Mutations in a minibinder against ribosomal silencing factor RsfS

The target is ribosomal silencing factor RsfS from a marine metagenome.

Target sequence: MAIDPVSLNVKKLSSFTDYILIASGRSNRHIQSIGEKVIEDLKKNKIKPLGIEGQGSEGWLLIDLGDVVLHLMSADRRSFYDLEGLWDPNL

Starting binder sequence: QVPATATIDARRRIAHVVAREPGKPRQHYVGRIDVELRPGRSRLRVRDPDTGAVLAEGEVPDEVLARPRSVVDVTLVR

The two are predicted to dock like this:
């Protein structure tokens, strides 16, 4: 399952979404597998994502749900980009 | 040219770019910021750190570069 999930309320920071969720996978394959399970679960609940980015990328996958944007990242990518710092609602 | 909006931290050199092409789902990019300093308005580029390719570019005033977080207009590079 996904590692160290974080939810960031960005309603006052962002014009494009309300929440950014960030979590890690152990490998690119694990990240892709988590993403596949998320999409399958959404389909069972009749929710269709607006878009998916990074399916060809190493260590990063984004699933856009509109009001929620999910980032699945390797630990290295997560630390490198520090999106938790960029989107910190207390900054 | 495809207009986009970047949320940036110039000190950490991180950008999250959101673009809306008409007729397509909105697109997201995360990249590293490269700044070419110029008098008055500096040139900002968002690059893919793996390939070095420029994903988006724009111009920013000096006060934007000093802020811990800013929202700026950029253009996707195809």
């Amino acid at each position: 399952m996904a590692i160290d999930p974080v939810s960031l309320n960005v309603k006052k920071l962002s014009s494009f979404t309300d929440y950014i969720l960030i979590a890690s996978g152990r490998s690119n394959r694990h990240i892709q597998s988590i993403g596949e399970k998320v999409i399958e679960d959404l389909k069972k609940n009749k929710i269709k994502p607006l878009g998916i980015e990074g399916q060809g990328s190493e260590g990063w996958l984004l699933i856009d749900l509109g009001d929620v944007v999910l980032h699945l990242m390797s630990a290295d990518r997560r630390s490198f980009y520090d999106l938790e710092g960029l989107w910190d609602p207390n900054l | 040219q495809v207009p986009a909006t970047a949320t940036i931290d110039a000190r950490r050199r991180i950008a999250h770019v959101v673009a809306r092409e008409p007729g397509k789902p909105r697109q997201h990019y995360v990249g590293r910021i490269d700044v070419e300093l110029r008098p008055g308005r500096s040139r900002l580029r968002v690059r893919d750190p793996d390939t070095g390719a420029v994903l988006a570019e724009g111009e920013v005033p000096d006060e934007v570069l000093a802020r811990p977080r800013s929202v700026v207009d950029v253009t996707l590079v195809r």

All structures here are modeled, so each effect on binding is a prediction rather than a measurement.

The starting binder serves as the template until a variant outranks it. The first variant, with isoleucine in place of Arg12, is far less likely to bind, by the model. This loop arginine forms a salt bridge with target Asp82, which isoleucine cannot do. The variant has no reliable bound structure, however, so the cause remains uncertain.

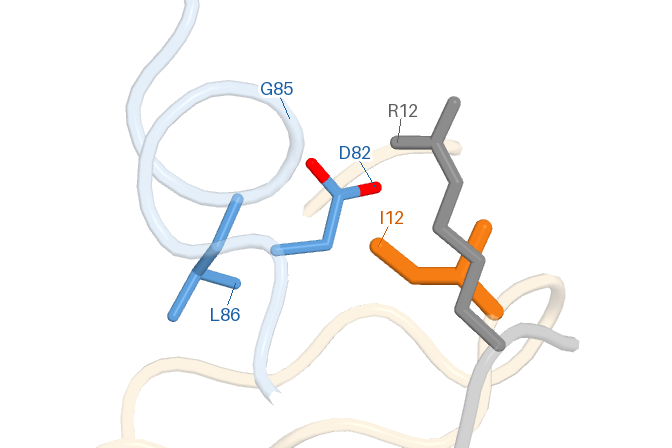
Isoleucine in place of Arg12 near target Asp82, Gly85 and Leu86, with the old side chain gray, the new one orange and target residues blue. Dashes in these pictures mark polar contacts in a single prediction; the text follows the consensus of the predictions, so the two can differ.

Lysine in place of Arg32, together with histidine in place of Arg69, ranks about level with the template, which is retained. Lysine still lies against target Phe80 and adds a hydrogen bond to its backbone. Histidine gives up hydrogen bonds to the backbone of target Leu86 and Asp88 but packs against Leu13, Leu86 and Leu91. Gains and losses may cancel.

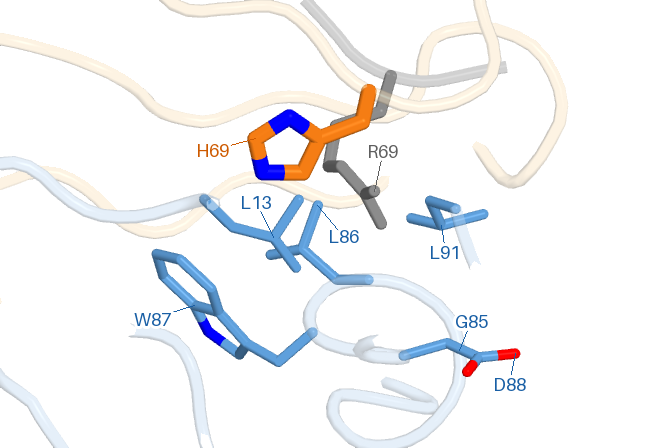
Histidine in place of Arg69, with target Leu13, Leu86, Asp88 and Leu91.

With glycine in place of Pro25 and alanine in place of Val30, the binder is strongly disfavored by the calculation. No dependable complex emerges. Pro25 only grazes target Leu50, whereas Val30, on the third strand, sits against target Trp60, Tyr81 and Leu83. Lost hydrophobic packing is a plausible cause, though glycine could also loosen the loop.

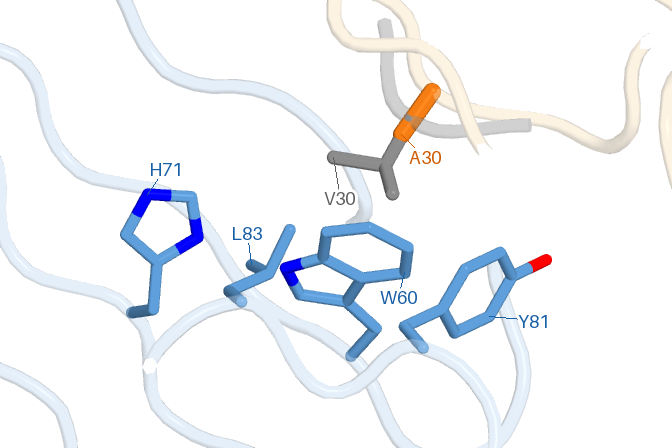
Alanine in place of Val30, with target Trp60, His71, Tyr81 and Leu83.

Threonine in place of Val30 is predicted to diminish binding sharply, and its placement on the target is unresolved. Threonine is close to valine in shape but swaps a methyl for a hydroxyl, suggesting that this hydrophobic patch resists a small polar residue.

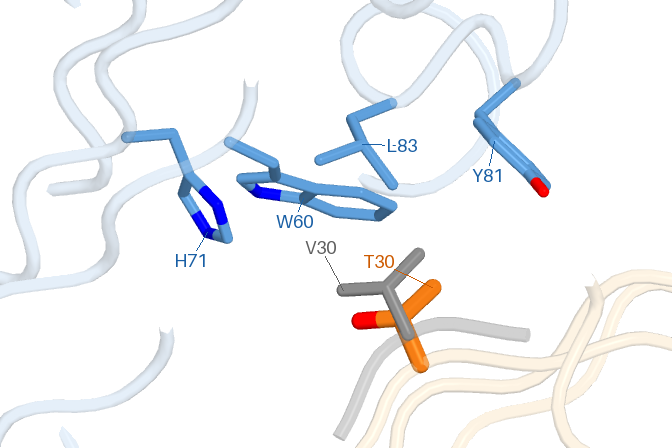
Threonine in place of Val30, with target Trp60, His71, Tyr81 and Leu83.

A variant with leucine in place of Ile8 and asparagine in place of His28 ranks lower. Either residue at position 8 only brushes target Leu86. On the third strand, asparagine preserves the hydrogen bonds to target Glu53 and Asp64 and the contact with Leu62, but loses the ring's packing against Phe16 and Asp64.

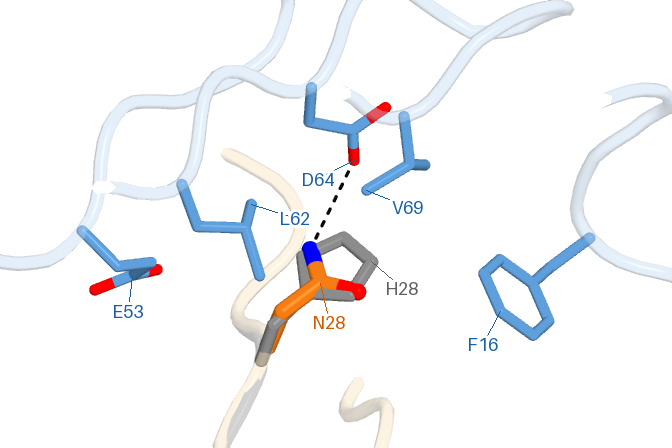
Asparagine in place of His28, with target Phe16, Glu53, Leu62 and Asp64.

On its own, leucine in place of Ile8 leaves predicted binding essentially unchanged and is not adopted. Its contact with target Leu86 stays marginal. This points to Asn28 as the likely liability in the preceding pair.

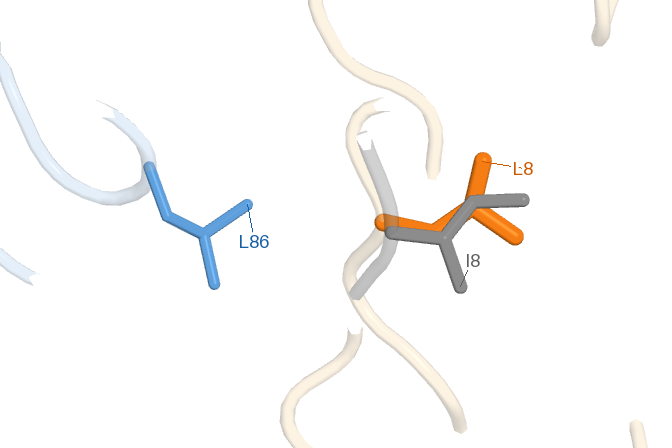
Leucine in place of Ile8, with target Leu86.

Combining leucine in place of His28 with tyrosine in place of Val30 gives what is expected to be a weaker binder. Leucine adds packing on target Val69 but forfeits the hydrogen bonds to Glu53 and Asp64. Tyrosine hydrogen-bonds to target His71 and Trp87, while contact with Tyr81 disappears, as does the bond from binder His16 to Trp87. Either mutation could be responsible.

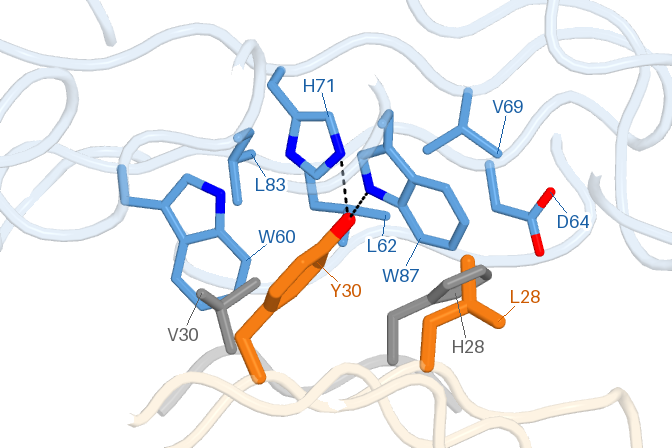
Leucine in place of His28 and tyrosine in place of Val30, with target Trp60, Leu62, Asp64, His71 and Trp87.

The calculation disfavors tyrosine in place of His28. The larger ring keeps histidine's contacts and also reaches target Val69, but binder His16 loses its hydrogen bond to target Trp87. The extra bulk may disturb neighboring residues.

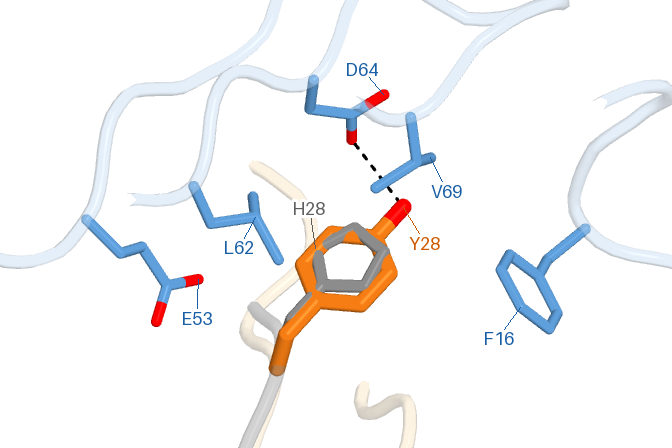
Tyrosine in place of His28, with target Phe16, Glu53, Leu62, Asp64 and Val69.

Leucine in place of Pro25 is predicted to boost binding, and this variant becomes the template. Where proline scarcely meets the target, leucine packs against Leu50 and Gly51. Binder Arg26 loses a hydrogen bond to the backbone of target Gly66 but gains packing and a backbone-to-backbone hydrogen bond with Leu50. Replacing proline probably both adds hydrophobic contact and lets the loop settle against this target strand.

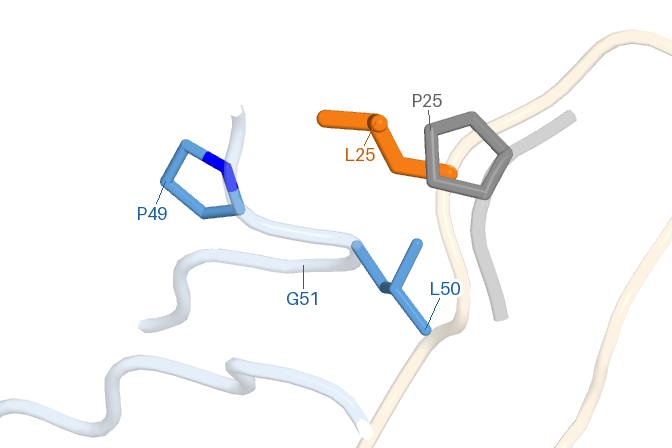
Leucine in place of Pro25, with target Pro49, Leu50 and Gly51.

Alanine in place of Arg12, paired with methionine in place of Val71, makes little difference to the ranking, and the template stands. Alanine has no consistent target contact, and methionine only skims target Leu13 and Ser15. The salt bridge to target Asp82 thus appears dispensable here, so the earlier isoleucine result may reflect a poor fit of that branched residue in the loop.

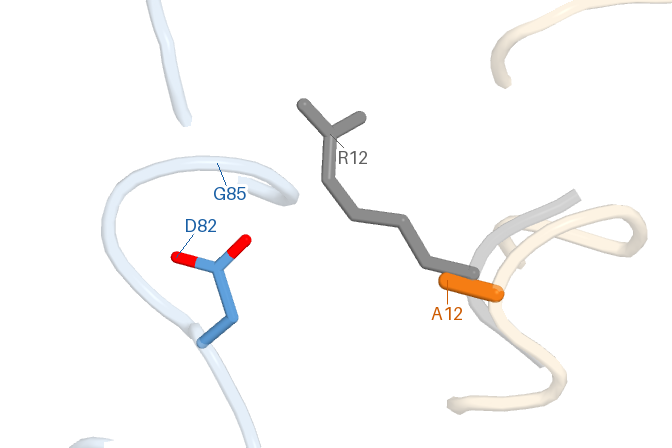
Alanine in place of Arg12, with target Asp82 and Gly85.

The variant carrying phenylalanine in place of Thr7 and alanine in place of Val30 ranks far lower. The model cannot place it with confidence. Thr7, on the first strand, rests against target Leu86 and Trp87, where a ring might be crowded. Alanine again shortens position 30, so the two effects cannot be separated.

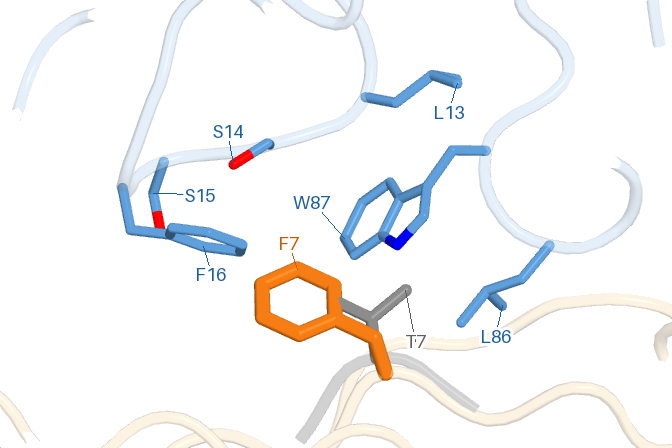
Phenylalanine in place of Thr7, with target Phe16, Leu86 and Trp87.

With leucine in place of Val30, the design is expected to be a stronger binder and becomes the new template. Leucine maintains the packing on target Trp60, Tyr81 and Leu83 and extends to His71. A fuller hydrophobic fit apparently outweighs the loss of the hydrogen bond between binder His16 and target Trp87.

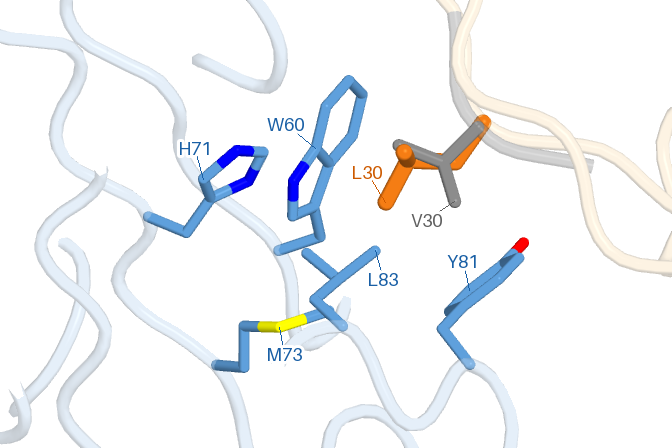
Leucine in place of Val30, with target Trp60, His71, Tyr81 and Leu83.

Methionine in place of Leu30 is less likely to bind, by the model. It still meets target Trp60, Tyr81 and Leu83 but misses His71, and binder His16 no longer packs on target Trp87. A flexible, unbranched chain may fill the space less snugly.

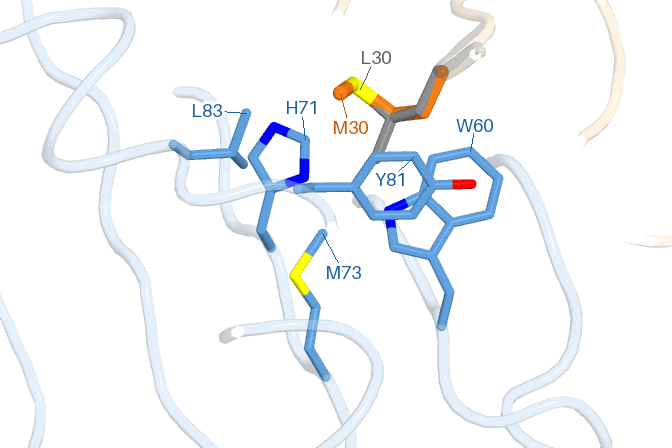
Methionine in place of Leu30, with target Trp60, His71, Tyr81 and Leu83.

Serine in place of Leu30 is heavily disfavored by the calculation. As with threonine, no credible binding geometry is found, consistent with a need for nonpolar bulk against target Trp60, Tyr81 and Leu83.

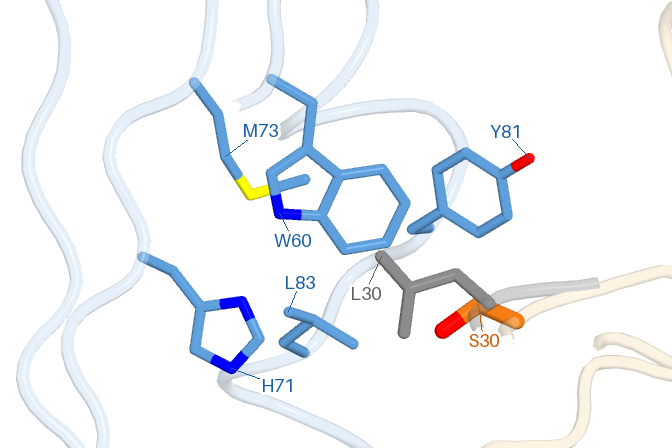
Serine in place of Leu30, with target Trp60, His71, Tyr81 and Leu83.

Isoleucine in place of Val18, with glutamate in place of Gln27, ranks higher, and both mutations enter the template. Position 18, on the second strand, packs against target Phe16 before and after, while position 27 stays at the fringe of target Glu53. Isoleucine may cover the aromatic ring better, but the contacts neither explain the gain nor assign it to one mutation.

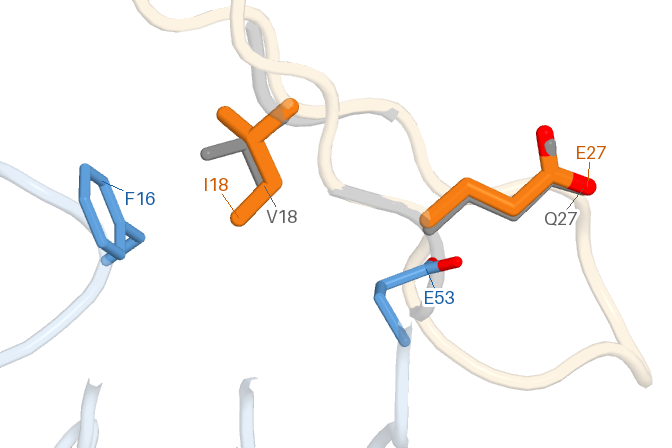
Isoleucine in place of Val18 and glutamate in place of Gln27, with target Phe16 and Glu53.

Arginine in place of Pro68 and alanine in place of Arg69 are together predicted to diminish binding. The new arginine packs against target Leu91, but Ala69 loses the packing on Leu13 and Leu91 and the hydrogen bonds to the backbone of Leu86 and Asp88. Unlike the earlier histidine, alanine offers little in return, which may account for the decline.

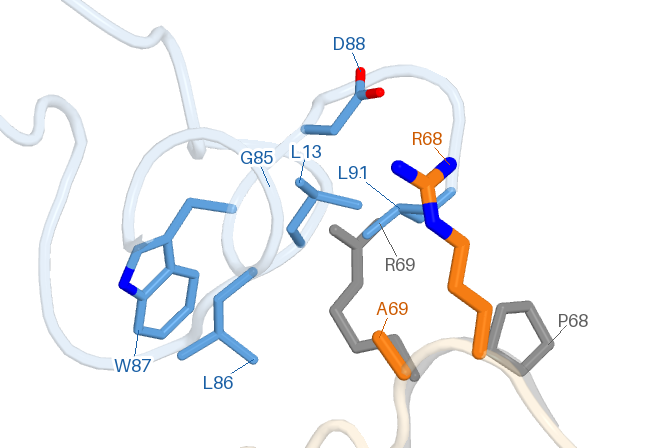
Arginine in place of Pro68 and alanine in place of Arg69, with target Leu13, Leu86, Asp88 and Leu91.

Tryptophan in place of His28 is expected to make a much weaker binder. It retains histidine's contacts and adds target Val69, yet binder His16 leaves target Phe16 and engages His71. As with tyrosine, an oversized ring seems to rearrange its surroundings.

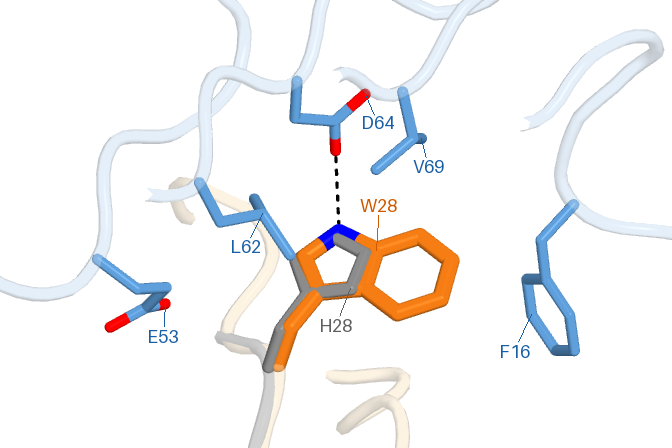
Tryptophan in place of His28, with target Phe16, Glu53, Leu62, Asp64 and Val69.

The best design carries isoleucine in place of Val18, leucine in place of Pro25, glutamate in place of Gln27 and leucine in place of Val30. It ranks far above the starting binder, and its interface is modeled with confidence.

Final binder sequence: QVPATATIDARRRIAHVIAREPGKLREHYLGRIDVELRPGRSRLRVRDPDTGAVLAEGEVPDEVLARPRSVVDVTLVR

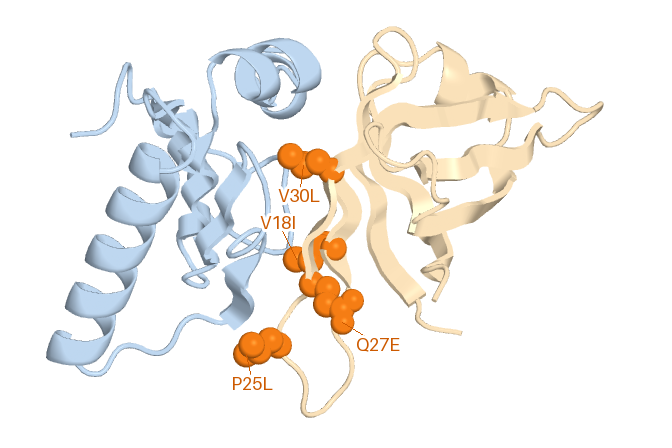
The final complex, with the target pale blue, the binder pale orange and the side chains that differ from the start as orange spheres.

The predictions favor a branched hydrophobic residue at binder position 30 against target Trp60, Tyr81 and Leu83, with leucine the best of those tried. Serine and threonine are strongly disfavored there, as are both variants containing alanine. At position 28 they favor histidine, which is compact enough to pack between target Phe16 and Leu62 while hydrogen-bonding to Asp64. Larger rings rank lower despite added contact.

Around this core, the calculation favors leucine at binder position 25 against target Leu50, and Ile18 on target Phe16 when paired with Glu27. Binder Arg26, which forms a salt bridge with target Asp64, remains untested. Position 69 appears to need a side chain large enough to reach target Leu13 and Leu91, and position 12 seems able to do without its charge, although isoleucine there is best avoided.